The binder covers a patch of strands and loops on ADP-ribose pyrophosphatase YjhB, a NUDIX-family protein from Aliicoccus persicus, where nonpolar side chains lie among charged ones. The design is a three-helix minibinder of 78 residues, and the target sequence may represent a single domain.

Target sequence: MEYYKKLRAHIGTDPLILPGALAIITDSENRVLLQKRMSGLWGLPGGLMDLGESYEETVKREVYEETGMTLLEYDLMKVYSGKDQFVTEQNGDQYYAVVAVFIVQKYSGELVIDYEESLDMQFFSMSQLPEDLTARSVTFLEDYQAYMTGD

Starting binder: NIDRDYEDALEEFKAAARELKGSPALEELAKLFLRIYDKYQALKSDENKGLPLSASAIAEFYEDIAVFREKAKEILSQ

At the start, the binder's first helix lies against target Met38, Tyr115, Glu116 and Leu119, and its second against Lys36, Gly40, Tyr115, Leu119 and Asp120. Between these helices, binder Lys21 forms a salt bridge with target Glu116. All structures are model-generated, and the binding effects are predicted from them, not measured. Each round makes replacements in the best design so far, the parent, and is compared with it.

## Round 1: Q41R

With Q41R in helix 2, the binder is predicted to bind more tightly. Neither glutamine nor arginine makes a steady contact with the target here, and binder Tyr37 stops packing on target Lys36, so the contacts do not explain the gain. Arg41 is carried forward.

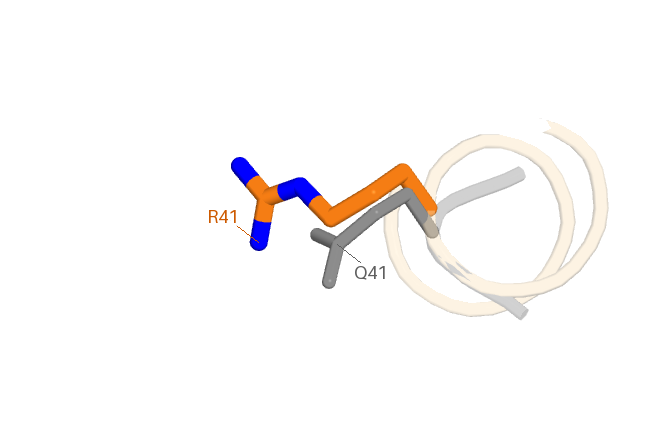
Q41R, with no target residue near enough to draw; close-ups show the old side chain in gray, the new in orange and target residues in blue. Throughout, dashed lines are the polar contacts of just the one model drawn; a bond that most other predictions lack is treated as absent in the text.

## Round 2: L26M and L34V

The helix 2 pair L26M and L34V gives weaker predicted binding. Binder Met26 rests on target Tyr115 as leucine does. The shorter Val34 gives up leucine's contact with target Asp120 and only grazes Leu119, while binder Tyr37 regains target Lys36. Either replacement could be responsible, and neither is kept.

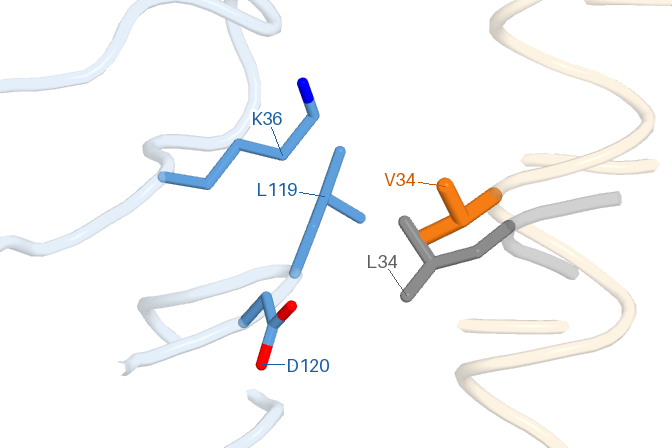
L34V beside target Lys36, Leu119 and Asp120.

## Round 3: A30N and F33W

A30N with F33W, both in helix 2, is far less likely to bind, by the model. In the parent, Ala30 lies against target Tyr115 and Phe33 against target Leu119, but the variant cannot be placed reliably. A polar amide and a larger ring may fit these nonpolar contacts poorly, though their effects cannot be separated. The parent stays.

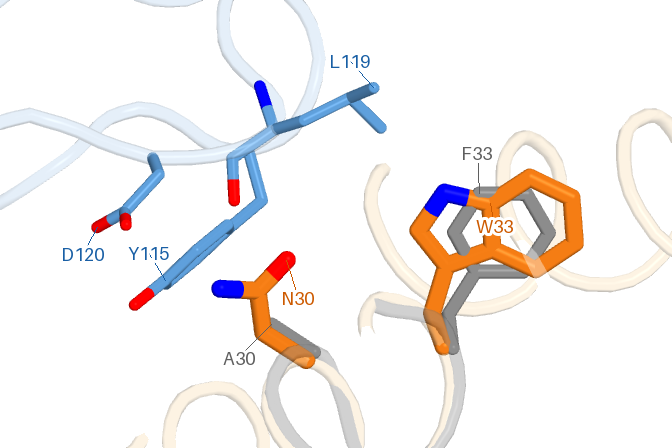
A30N and F33W laid onto the parent's pose, near target Tyr115, Leu119 and Asp120.

## Round 4: K14E

K14E in helix 1 is predicted to bind much more weakly and is dropped. Binder Lys14 packs on target Met38, whereas the glutamate variant has no well-defined position on the target. Glutamate offers less hydrocarbon to the methionine and puts negative charge near target Glu116, either of which could account for the loss.

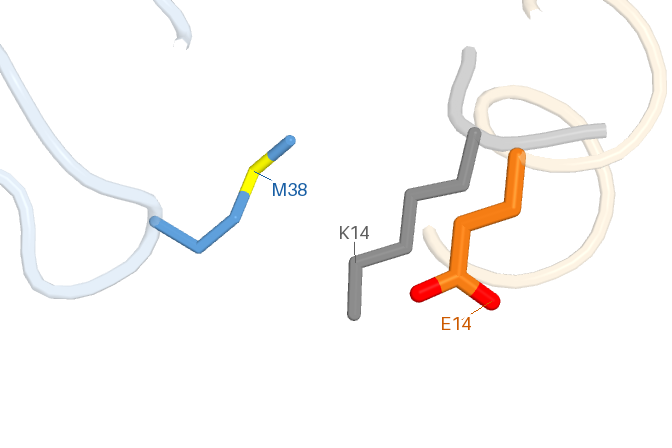
K14E next to target Met38.

## Round 5: L34V

On its own, L34V leaves the binder far less likely to bind, by the model. The parent's Leu34 packs on target Asp120, and with valine no dependable binding arrangement emerges. The shorter side chain may supply too little contact in this parent, although that does not explain the smaller loss when L26M accompanies it. Leucine stays.

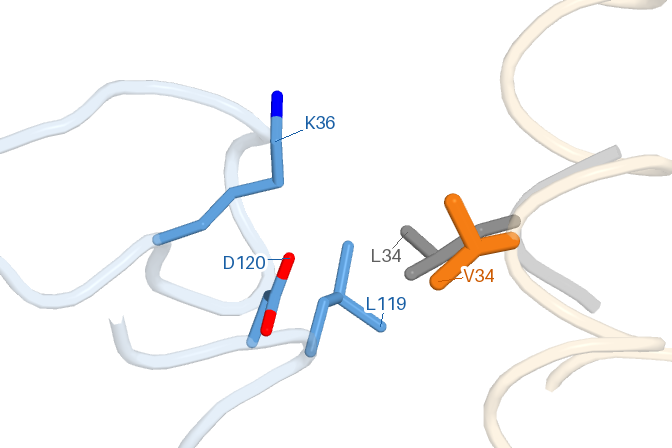
L34V with target Lys36, Leu119 and Asp120.

## Round 6: L10I

Predicted binding is much weaker with L10I in helix 1. Binder Leu10 only brushes target Met38 and Leu119, yet with its isomer the model cannot settle on a placement. Such light contacts do not account for a loss this large. The parent is unchanged.

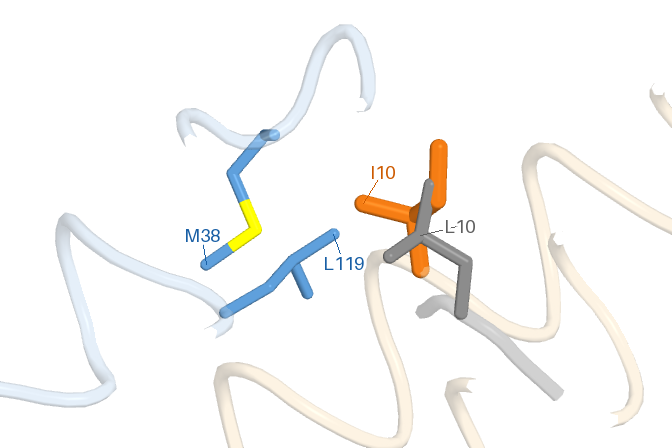
L10I near target Met38 and Leu119.

## Round 7: L10I and Y37S

Combining L10I with Y37S in helix 2 gives a design predicted to bind more tightly. Binder Ile10 now packs on target Met38. Ser37 loses tyrosine's packing and backbone hydrogen bond with target Gly40, and only skims Lys36, Gly40 and Leu119. Elsewhere, binder Tyr6 hydrogen-bonds to the Met38 backbone, binder Phe13 reaches Met38, and the salt bridge with target Glu116 passes from binder Lys21 to Arg18.

Comparison with round 6 shows that Y37S helps when Ile10 is present, perhaps because removing the ring lets helix 1 settle against Met38. Serine is not tested alone, and both replacements are carried forward.

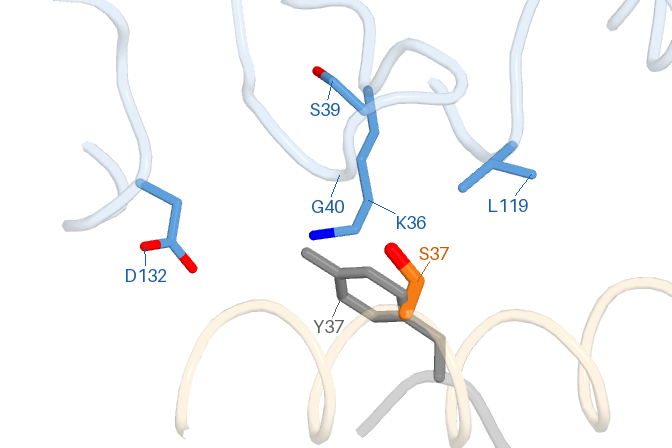
Y37S among target Lys36, Ser39, Gly40, Leu119 and Asp132.

## Round 8: L34I

L34I makes the binder more likely to bind, by the model, and enters the parent. Leucine at this stage packs on target Lys36, Leu119 and Asp120, and isoleucine keeps only Leu119 and Asp120. Binder Asp38 also comes close to the like-charged target Asp132. These changes do not explain the gain, though the branched side chain may fit Leu119 better.

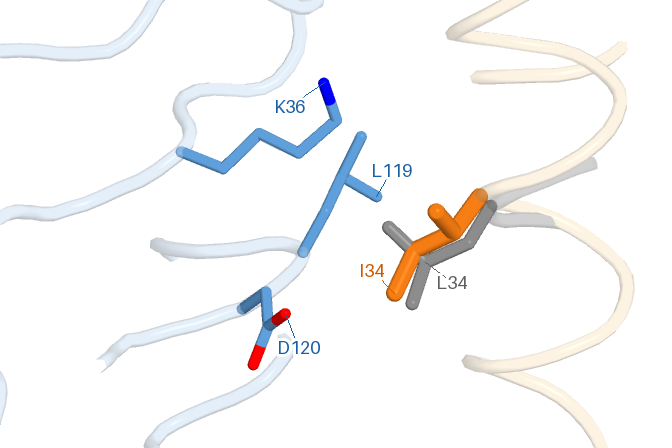
L34I against target Lys36, Leu119 and Asp120.

## Round 9: D8E and K14R

The helix 1 replacements D8E and K14R are predicted to bind about as tightly as the parent, which is retained. Binder position 8 has no lasting target contact with either acid. Arg14 packs on target Met38 as lysine does, consistent with this position suiting a long, positive side chain.

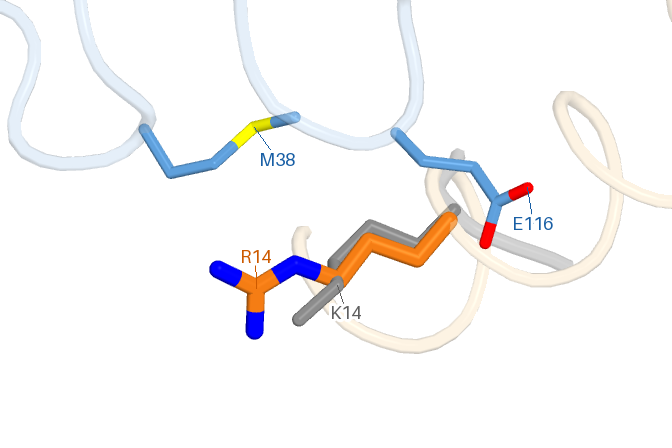
K14R beside target Met38 and Glu116.

## Round 10: A25E and R41M

With A25E and R41M in helix 2, binding is predicted to be much weaker. Binder position 25 stays off the interface. In the present parent, Arg41 packs on target Gly40, Leu41 and Asp132 and hydrogen-bonds to the backbone of target Ser39. Methionine preserves the packing but has neither a side-chain donor nor a positive charge to offer beside Asp132. This is a plausible cause, although A25E may contribute. Both are discarded.

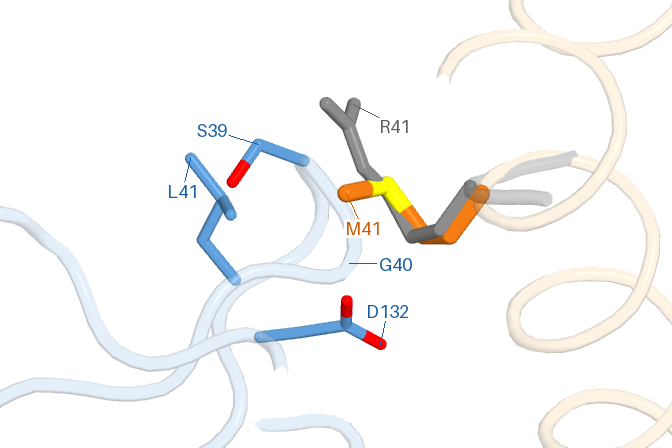
R41M near target Ser39, Gly40, Leu41 and Asp132.

## Round 11: I34V

I34V is about as likely to bind as the parent, by the model. Binder Val34 still packs on target Leu119 and trades Asp120 for Lys36. Set against rounds 2 and 5, this suggests that valine's effect depends on the surrounding design, and that it is tolerated when it packs properly on Leu119. Isoleucine remains.

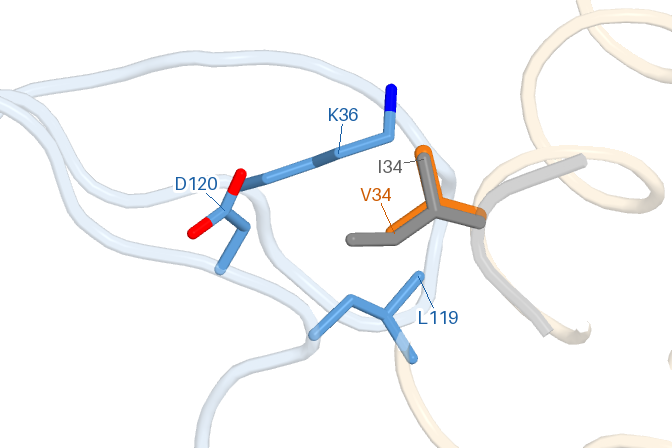
I34V alongside target Lys36, Leu119 and Asp120.

## Round 12: K71R

K71R in helix 3 is predicted to bind more weakly and is not kept. Neither side chain engages the target steadily. Binder Ile34 gains packing on target Lys36, and binder Arg41 a salt bridge with target Asp132, so the contacts offer no reason for the decline.

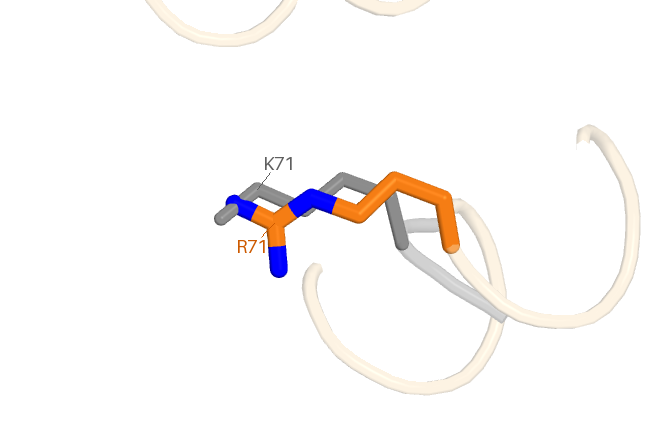
K71R, with no target residue close enough to be drawn.

## Round 13: L26F and E27D

By the model, L26F with E27D in helix 2 is far less likely to bind. Binder Phe26 still meets target Tyr115, but Asp27 loses glutamate's glancing contact with it. Binder Ala17 also leaves target Glu116, and binder Ile34 leaves target Leu119. The larger ring may shift the helices, although the shorter acid could share the blame. The parent stays.

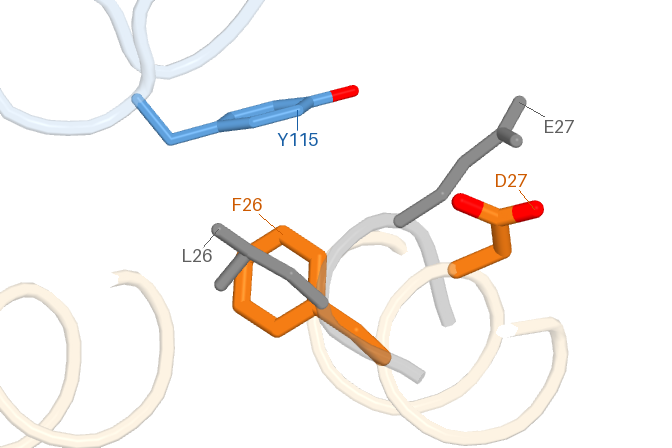
L26F and E27D next to target Tyr115.

## Round 14: F33I and A55E

Tighter binding is predicted for F33I in helix 2 together with A55E in helix 3. Binder Ile33 packs on target Leu119 as phenylalanine does, and position 55 has no steady target contact. Binder Ile10 now also reaches Leu119, while Phe13 leaves target Met38. A smaller side chain at 33 may let its neighbors close around Leu119, but a contribution from Glu55 cannot be excluded. Both are carried forward.

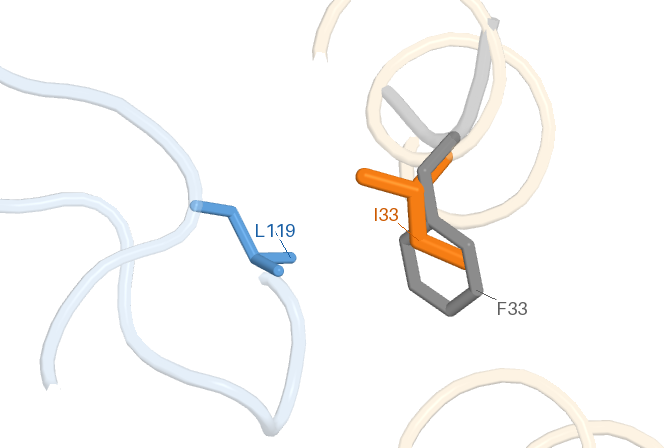
F33I against target Leu119.

## Round 15: E7Q and F13R

E7Q and F13R in helix 1 are predicted to bind much more weakly. Binder Glu7 lightly touches target Gln90 and Asn91, and glutamine only Gln90. Arg13 stays on target Tyr115 and adds hydrogen bonds to the backbone of Tyr115 and Ser118, but it loses phenylalanine's packing on target Leu119, as does binder Ile33. The new polar contacts probably fail to repay that nonpolar loss, though F13R is not tested alone. Neither replacement is kept.

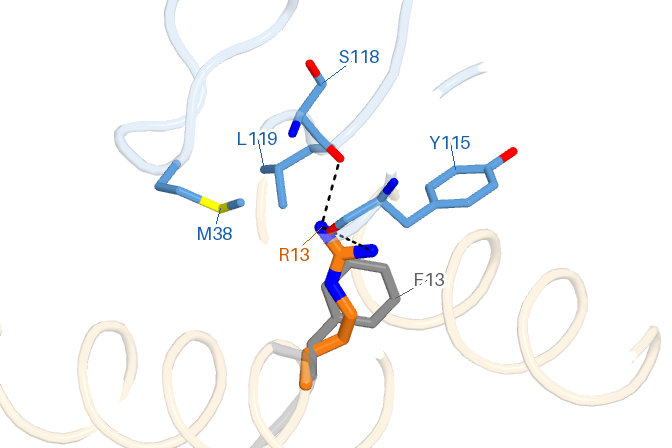
F13R among target Met38, Tyr115, Ser118 and Leu119.

## Round 16: Y6W

Y6W in helix 1 makes the design far less likely to bind, by the model. Binder Tyr6 hydrogen-bonds to the backbone of target Met38 and packs on Ser39, whereas tryptophan only grazes Met38 and Gln90. Binder Arg41 also exchanges its bond to the Ser39 backbone for a salt bridge with target Asp132. The loop appears to suit tyrosine's shape and hydroxyl position, and Tyr6 is retained.

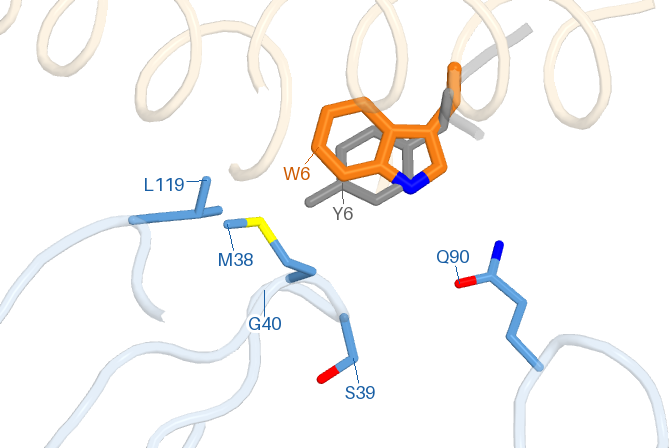
Y6W near target Met38, Ser39, Gly40, Gln90 and Leu119.

## Round 17: F13A and A17Y

The helix 1 pair F13A and A17Y gives much weaker predicted binding and is dropped. Binder Ala13 loses phenylalanine's contacts with target Tyr115 and Leu119, and Tyr17 merely packs on Tyr115, as alanine already does. Binder Ile34 also comes away from Leu119. As in round 15, reduced cover of Leu119 is a likely cause, though crowding by Tyr17 is possible.

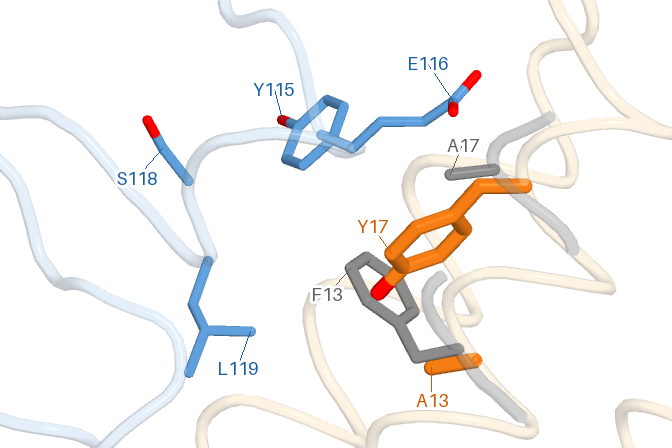
F13A and A17Y beside target Tyr115, Glu116, Ser118 and Leu119.

## Round 18: Y6R and K21R

With Y6R and the loop replacement K21R, the binder is predicted to bind much more weakly. Binder Arg6 hydrogen-bonds to the backbone of target Met38 and Ser39 but lacks tyrosine's packing on Ser39. Arg21 turns a faint contact with target Glu116 into a salt bridge.

Binder Phe13, Ile34 and Arg41 gain contacts with target Met38, Lys36 and the Gly40 backbone, respectively. However, binder Ile10 leaves target Leu119, Ile34 leaves target Asp120, and binder Asp38 loses its salt bridge with Lys36. Added polar bonds apparently do not offset this rearrangement, which cannot be assigned to either replacement. The parent stays.

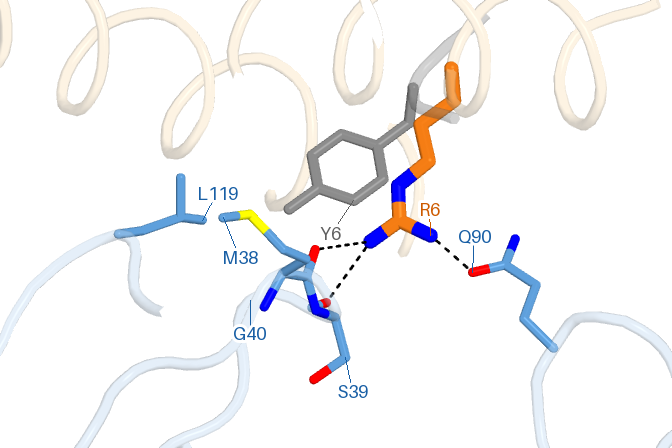
Y6R near target Met38, Ser39, Gly40, Gln90 and Leu119.

## The resulting design

The best design is that of round 14, carrying L10I, F33I, L34I, Y37S, Q41R and A55E. It is predicted to bind much more tightly than the starting binder, and its interface is modelled with confidence.

Final binder: NIDRDYEDAIEEFKAAARELKGSPALEELAKLIIRISDKYRALKSDENKGLPLSESAIAEFYEDIAVFREKAKEILSQ

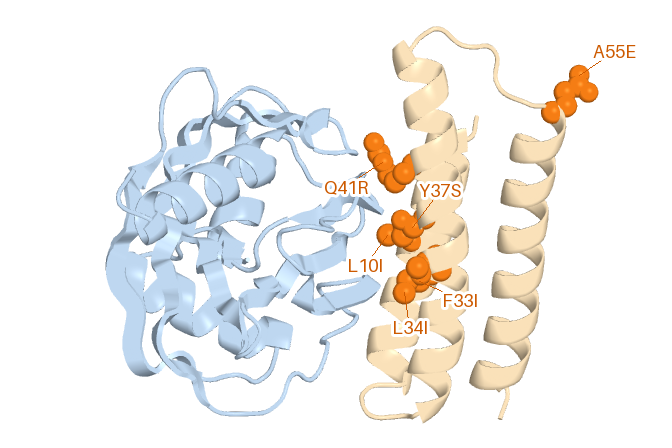
The final complex, with the target in pale blue, the binder in pale orange and side chains that differ from the start as orange spheres.

## What the target wants

The predictions favor nonpolar cover of target Leu119 by binder Ile10, Phe13, Ile33 and Ile34, with a small residue at 37 accompanying Ile10. Phe13 also meets target Tyr115, alongside the compact Ala17 and Ala30 and the aliphatic Leu26. Target Met38 takes packing from Ile10 and a long, positive side chain at 14, either lysine or arginine.

The backbone of target Met38 and Ser39 is best served by binder Tyr6 and Arg41, which each combine a hydrogen bond with packing. Around the edge, binder Arg18 rests on target Glu116, Tyr40 on target Gln90, and Asp38 pairs with target Lys36 despite lying near Asp132, though these positions are not varied.

The model disfavors glutamate at binder position 14 and tryptophan at 6. Less certainly, since they come from paired replacements, it disfavors removing the ring at 6 or 13, removing the charge at 41, and adding bulk at 17, 26, 30 or 33. Extra hydrogen bonds and salt bridges do not rescue variants that lose packing on Leu119, and replacements at 10 and 34 need to be judged in the design that carries them.